# Gripping a loop: a helical minibinder for EngB

How does a small bundle of helices hold on to a loop? Greasy side chains can be covered, but covering them risks cutting nearby polar groups off from water, and that carries a cost. This was the problem on the probable GTP-binding protein EngB from bacteria, at a site formed by a loop and neighbouring pieces of strand and helix.

The target sequence: MIIKSAEFVTSAVKPSQYPLAVLPEVAFAGRSNVGKSSLINTLLNRKRLVKTSSTPGRTQLINFFNINEAFFFVDIPGYGYARVPMAVKKKWGPMIETYITTRKTLKGVVLILDIRRIPGPEEMNMIDWLRHHDIPSVSVLTKSDKLSRSKQQKQLIKITNTLSANKDHFILFSAKSRQGKEKVWSAVKKLIF

The starting binder, three helices in 63 residues: QLSDEARAFRAFLQEALRVLRSGEATDAHRKLIRALLKKYAGVTGITEEMRRMRAEVRRRLAQ

This is the structural model for those sequences.
Amino acid sequence: MIIKSAEFVTSAVKPSQYPLAVLPEVAFAGRSNVGKSSLINTLLNRKRLVKTSSTPGRTQLINFFNINEAFFFVDIPGYGYARVPMAVKKKWGPMIETYITTRKTLKGVVLILDIRRIPGPEEMNMIDWLRHHDIPSVSVLTKSDKLSRSKQQKQLIKITNTLSANKDHFILFSAKSRQGKEKVWSAVKKLIF
Amino acid sequence: QLSDEARAFRAFLQEALRVLRSGEATDAHRKLIRALLKKYAGVTGITEEMRRMRAEVRRRLAQ
């Protein structure tokens, strides 16, 4: 994918704040600090376009980015972020459910998982929401450079079984080495086109 | 009878008016609406209704 432009558009917590529903979009979802911002920035050949979730309260919004004036990338705030007030935590689920159920231009979701962790209830809940609403998804296993090839295959089998998914659903990725970048782009293009 | 581009322009105008009439249009909405008006500046085969919608969008942006 050739990136001609990539610009932040707006942040949103409710539908009235979503950008005009005139371009297709793909959303990125995952636990806080799973490497979601690094993945998006690597895909876009940018260093700091998408900010990390290390600052409390700053990444609890849905963030929209206009790519090549042709589609949006949507950065869904990370779940499991322990440093936010309980009132904010209570609003995260309904905010994301509202986005998924009402955003007509949403074409799919990229689920970001750390290859070193087994998916838990929050990941299963997200998958259940997507299946219920017929929203396509692809999963990206980040931080693959942290494991040997043998351990990568071991973890892939465990994660595949936990999510009841096909092996081909998963793309191994490393922001450090850029492993998997083109494969992720191929999957994203299939979701949009 | 509308071309694909004219159809896309009509959909944009309808969505822009929905947002501008809501009373909740943000600066980000207004910026994107201006950019898309520029993108579609050369569109042909638009209807009189589309011309009236475009004029109203421009008028609301000036507010």

All structures here were computed, and every verdict on binding is a prediction drawn from a modelled interface, not a measurement.

At the outset, the binder's Phe12, Glu15, Val19, Leu32 and Ile33 surrounded the target's Leu20. The binder's Glu24 and His29 met the stretch just before it, from Ser16 to Pro19. A script chose the mutations, and each trial was built on and compared with the current lead, the best design up to that point.

## 1. E15A

With E15A, predicted affinity decreased. Glu15, in the binder's first helix, had rested against the target's Leu20 and Val22 and hydrogen-bonded to the backbone of Ala21. The variant could not be placed reliably, perhaps because alanine has neither the reach nor the polar tip for those jobs.

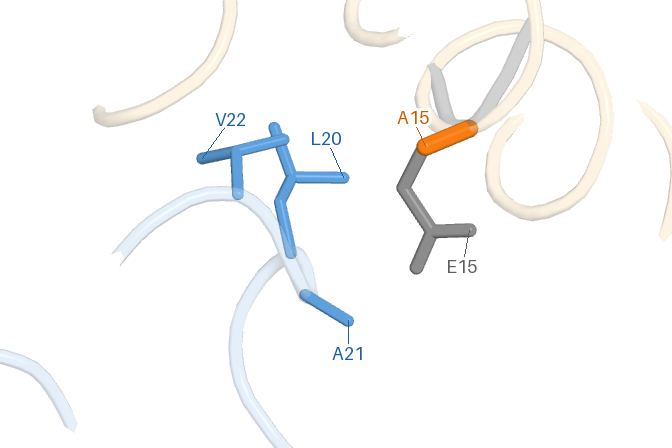
E15A overlaid on the earlier pose near the target's Leu20, Ala21 and Val22, with the old side chain gray, the new one orange and target residues blue. Each close-up shows one of several predicted models, with close polar atoms joined by dashes; the text goes by what most predictions agree on, which may be fewer bonds.

## 2. L32Q

L32Q was expected to be a much stronger binder. In the second helix, Leu32 had offered the target's Leu20 only nonpolar contact. Glutamine kept contact and added a hydrogen bond to that residue's backbone, probably satisfying a polar group that leucine could only cover. This variant became the current lead.

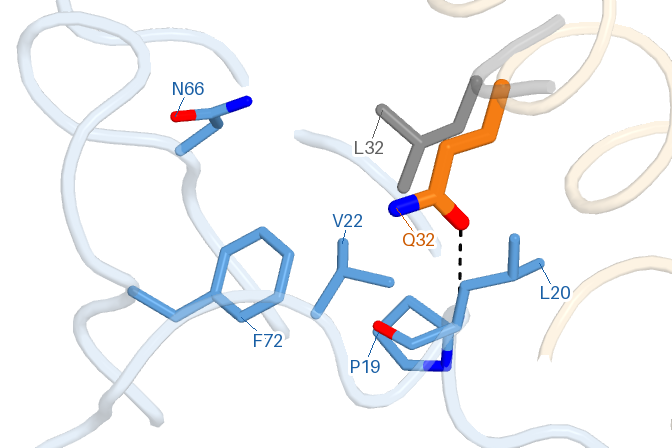
L32Q beside the target's Pro19, Leu20, Val22 and Phe72.

## 3. E24D + H29W

The modelled interface deteriorated sharply with E24D + H29W. The binder's loop residue Glu24 had touched the target's Ser16, while His29 in the second helix lay along Gln17, Pro19 and Leu20 and hydrogen-bonded to the Tyr18 backbone. No dependable pose emerged. Tryptophan may have been too bulky, though the shorter aspartate could also have contributed.

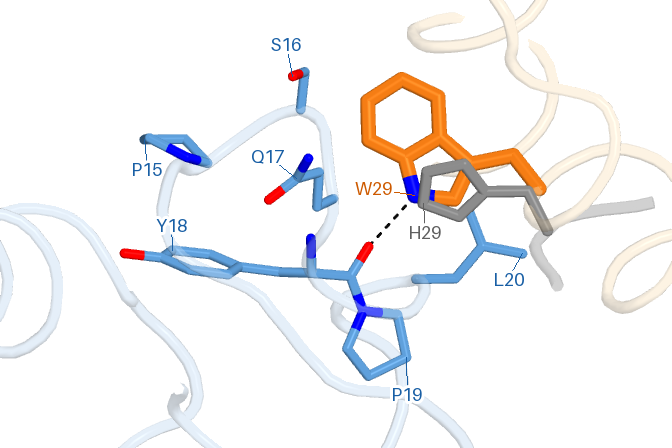
H29W beside the target's stretch from Pro15 to Leu20.

## 4. A11V + M53Q

Predicted affinity increased with A11V + M53Q. In the first helix, Ala11 had made no lasting contact, whereas valine grazed the target's Ala21 and Val22. Position 53, in the third helix, stayed clear of the target before and after. A little extra nonpolar cover may have helped, but the two mutations were not separated, and both entered the current lead.

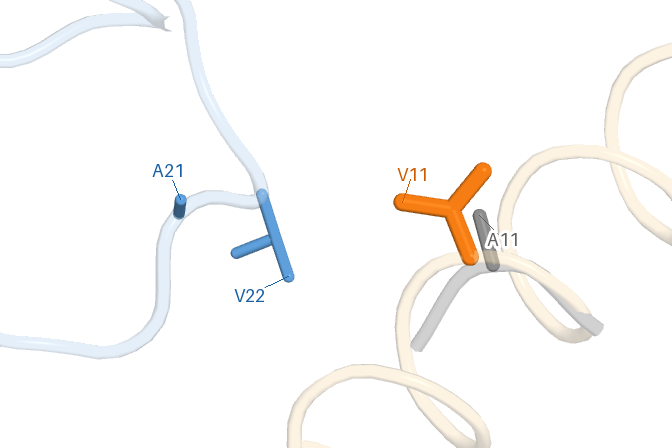
A11V near the target's Ala21 and Val22.

## 5. H29M

H29M was expected to be a far weaker binder. With this change alone, the model no longer settled on a position for the binder. Methionine is flexible and greasy, and it probably could not replace a compact ring that both fitted against the target's Gln17, Pro19 and Leu20 and bonded to the Tyr18 backbone.

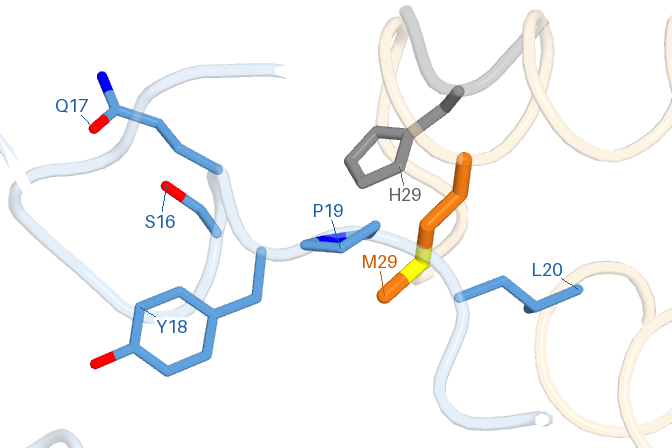
H29M alongside the target's Gln17, Tyr18, Pro19 and Leu20.

## 6. D4P + L61V

For D4P + L61V, predicted affinity fell steeply. Neither Asp4 in the binder's first helix nor Leu61 in its third had touched the target consistently, so the contacts did not explain why the pose became uncertain. Proline and valine both tend to suit helices less well, which may have unsettled the fold.

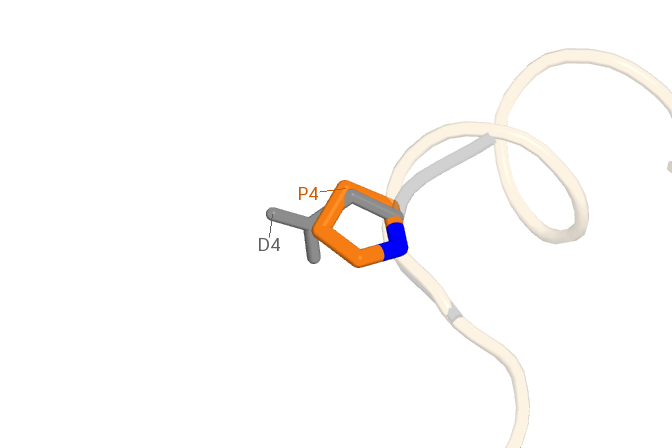
D4P overlaid on the earlier pose, with no target residue near enough to draw.

## 7. Q32L

Q32L made the modelled interface deteriorate markedly. The restored leucine still leaned on the target's Leu20, but the backbone hydrogen bond vanished, and the binder's His29 lost its own contact with Leu20. This mirrored trial 2 and strengthened the inference that glutamine's amide mattered.

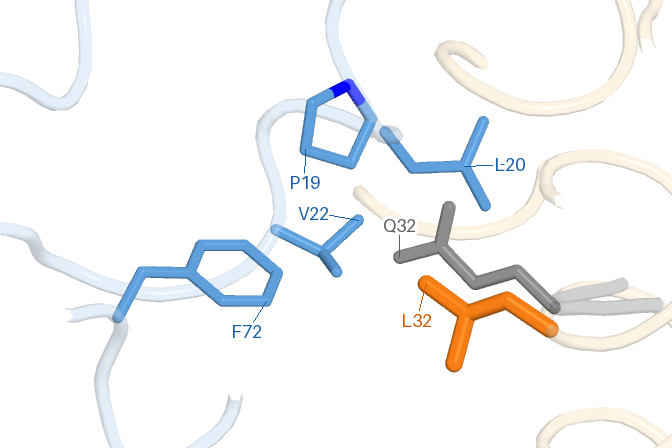
Q32L near the target's Pro19, Leu20, Val22 and Phe72.

## 8. F12Y

Predicted affinity decreased greatly with F12Y. Phe12, in the first helix, had pressed against the target's Leu20, but tyrosine met Val22 instead. The binder's Glu15 and His29 also lost touch with Leu20, and Glu15 lost its bond to the Ala21 backbone. One added hydroxyl had apparently disturbed the whole cluster, perhaps because it fitted poorly in nonpolar surroundings.

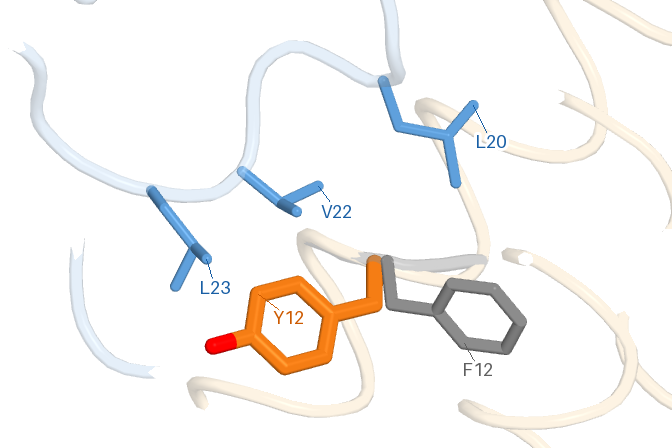
F12Y with the target's Leu20, Val22 and Leu23.

## 9. A28E + H29R

A28E + H29R gave a design expected to bind much more weakly. Ala28, in the second helix, had only skimmed the target's Val9 and Thr10, and the variant had no trustworthy pose. Arginine, like tryptophan and methionine before it, probably failed to reproduce His29's fit around the target's Tyr18, although the new glutamate may have added to the damage.

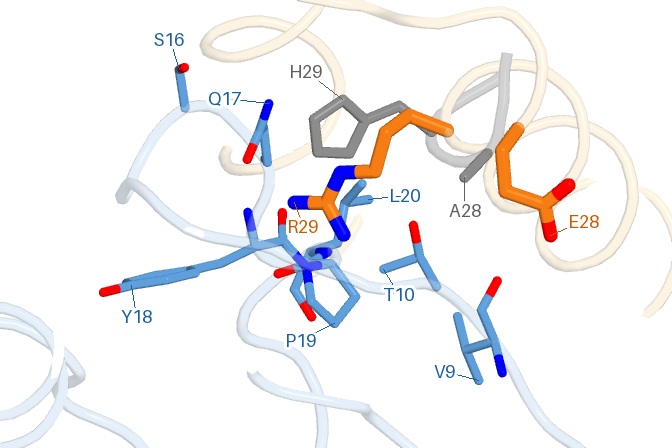
A28E + H29R overlaid on the earlier pose, near the target's Val9, Thr10 and Ser16 to Leu20.

## 10. R18G + D27P + A35R

The modelled interface improved with R18G + D27P + A35R. Binder positions 18 and 27, in the first and second helices, had no regular contact before or after. Further along the second helix, Arg35 formed salt bridges with the target's Glu7 and Glu69, which alanine had not reached.

Meanwhile, the binder's Glu15 lost its bond to the Ala21 backbone, and His29 and Ile33 eased away from Leu20. Pairing a positive charge with two acids plausibly outweighed those losses, but no variant isolated it. All three mutations joined the current lead.

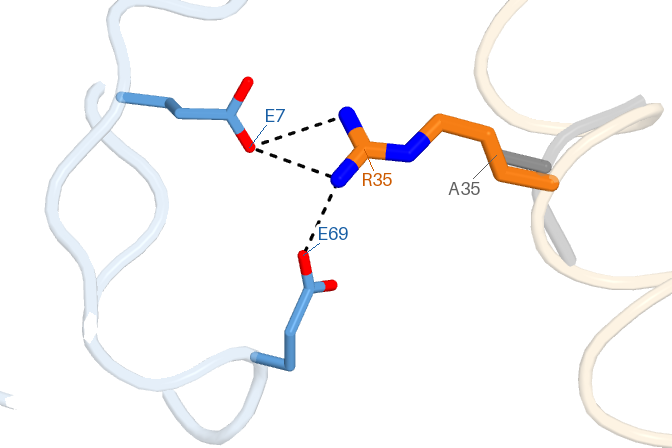
A35R with the target's Glu7 and Glu69.

## 11. V11D + Q32N

With V11D + Q32N, predicted affinity dropped substantially. Aspartate gave up Val11's light contact with the target's Ala21 and Val22. Asparagine only brushed Leu20 and made no backbone bond, suggesting that an amide one carbon shorter could not reach. The binder's Ile33 regained Leu20, but Glu15 lost it, and Arg35 parted from the target's Glu7.

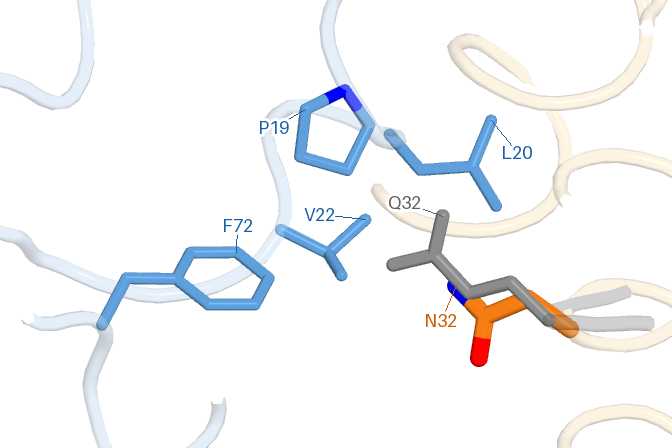
Q32N near the target's Pro19, Leu20, Val22 and Phe72.

## 12. Q32K + L36K

Q32K + L36K was expected to be a much weaker binder. Gln32 had bonded to the target's Leu20 backbone, and Leu36, a helical turn away, had sat at the fringe of Leu20 and Val22. The variant's placement was unresolved. Two positive charges beside this greasy patch may have been too costly to shield from water.

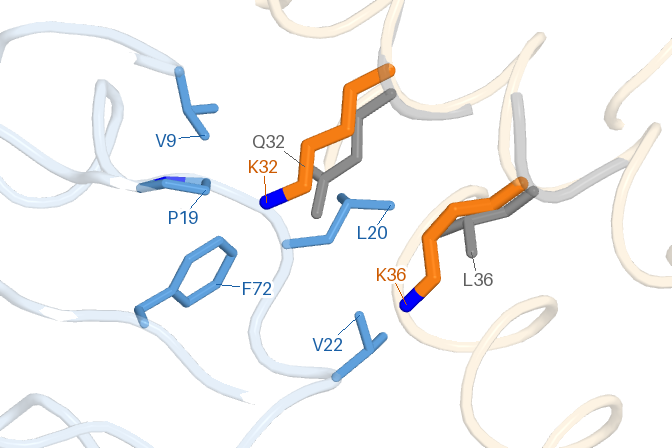
Q32K + L36K overlaid on the earlier pose, near the target's Leu20, Val22 and Phe72.

## 13. Q32Y

Predicted affinity decreased with Q32Y. Tyrosine spread across the target's Leu20, Val22 and Phe72, and the binder's Ile33 closed in on Leu20, but the backbone hydrogen bond was gone. Broader contact apparently did not make up for one well-placed polar interaction.

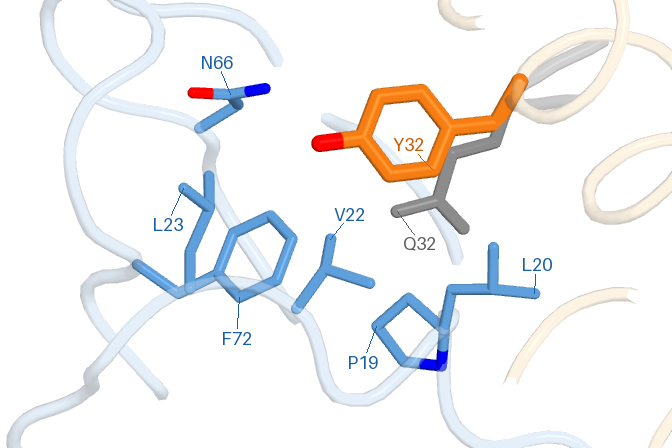
Q32Y among the target's Leu20, Val22 and Phe72.

## 14. A16I + A28Y

The modelled interface deteriorated badly with A16I + A28Y. At position 16 in the first helix, isoleucine touched the target's Leu20 as lightly as alanine had. Tyr28 reached well beyond the old alanine, lying against Val9 and Pro19 and hydrogen-bonding to Asn66.

Elsewhere, the binder's Glu24 gained a bond to Ser16 and Gln32 met Pro19, but Phe12 slid from Leu20 to Val22, Glu15 left Val22, and Arg35 lost Glu7. The added bulk may have bought new contacts by displacing more valuable ones.

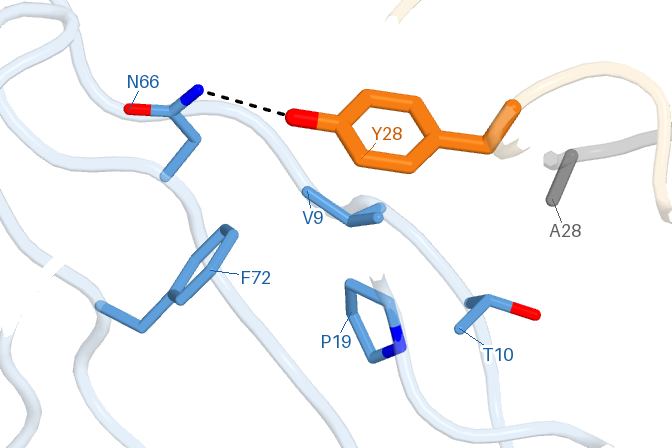
A28Y with the target's Val9, Thr10, Pro19 and Asn66.

## 15. Q32P + L36I

Q32P + L36I brought a large decrease in predicted affinity. Proline lost both the contact and the hydrogen bond with the target's Leu20, and probably strained the second helix as well. Ile36 remained marginal, just reaching Leu20. The binder's Glu24 bonded to Ser16 and Ile33 returned to Leu20, while Arg35 again let go of Glu7.

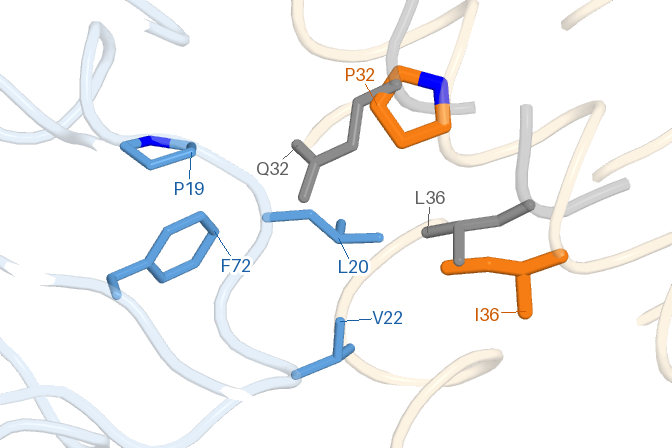
Q32P + L36I near the target's Pro19, Leu20, Val22 and Phe72.

## 16. F12R + A16E + I33Y

For F12R + A16E + I33Y, the expectation was a far weaker binder. All three original side chains had faced the target's Leu20, Phe12 closely and the others only slightly. No convincing complex was found, plausibly because two charges and a large ring made a poor setting for a leucine.

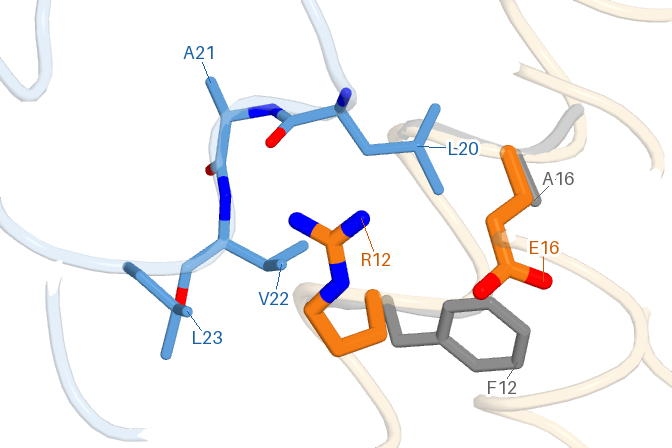
F12R + A16E overlaid on the earlier pose, near the target's Leu20 to Leu23.

## 17. E15V + E24K

Under E15V + E24K, the modelled interface deteriorated. In the current lead, Glu15 lay across the target's Leu20, Ala21 and Val22 and formed a salt bridge with Lys104. The variant bound in a different pose, with Val15 against Val22, Leu23 and Thr105, and Lys24 lacking the old contact with Ser16. As in trial 1, a short, uncharged side chain seemed a poor substitute for Glu15, though Lys24 may have shared responsibility.

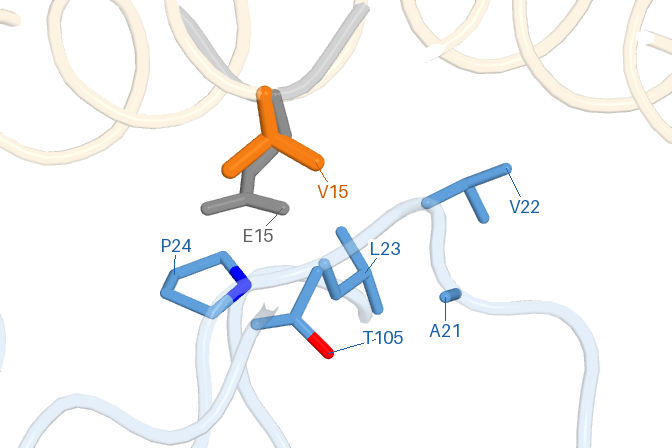
E15V with the old binder overlaid on the new pose, near the target's Val22, Leu23 and Thr105.

## 18. E24D + A28L + Q32W

Predicted affinity decreased sharply with E24D + A28L + Q32W. Asp24 kept the contact with the target's Ser16, and Leu28 settled against Thr10. Trp32, however, abandoned Leu20 and its backbone for Asn66 and Phe72. The binder's His29 lost Gln17, and Arg35 lost Glu7. The larger side chains may have shifted the second helix.

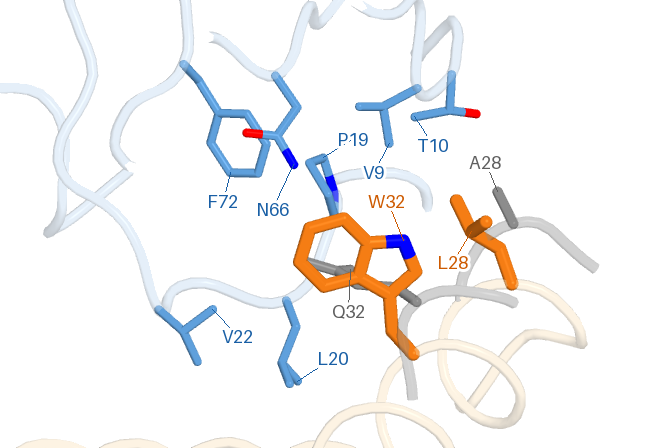
A28L + Q32W near the target's Thr10, Leu20, Asn66 and Phe72.

## What this target wanted

The best design came from trial 10 and carried A11V + R18G + D27P + L32Q + A35R + M53Q. Its interface was modelled with confidence, and it was expected to be a much stronger binder than the starting design.

Its sequence: QLSDEARAFRVFLQEALGVLRSGEATPAHRKQIRRLLKKYAGVTGITEEMRRQRAEVRRRLAQ

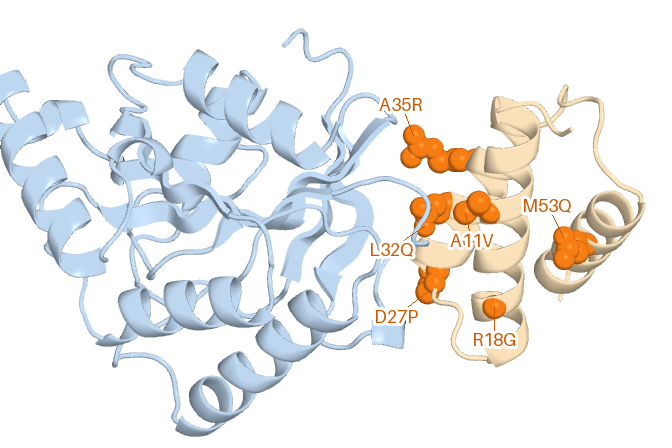
The final complex, with the target pale blue, the binder pale orange and the side chains that differ from the start as orange spheres.

The predictions favored a nonpolar seat for the target's Leu20, provided by the binder's Phe12 and Val19, together with hydrogen bonds to the nearby backbone. Those came from Gln32 to Leu20 and from His29 to Tyr18, and no replacement tried at either position matched them.

Around that centre, the predictions favored a long acidic side chain at binder position 15, covering the target's Leu20 to Val22 and reaching Lys104. Arg35, facing the target's Glu7 and Glu69, and Val11 appeared helpful, although each arrived with other mutations. Glu24 supplied a contact with the target's Ser16 but was never tested alone.

The modelled results argued against a hydroxyl on Phe12 and against trading either backbone hydrogen bond for more nonpolar surface. More tentatively, since these changes came in combination, they argued against bulk at position 28, new charges crowding the target's Leu20, and proline at position 4 or 32.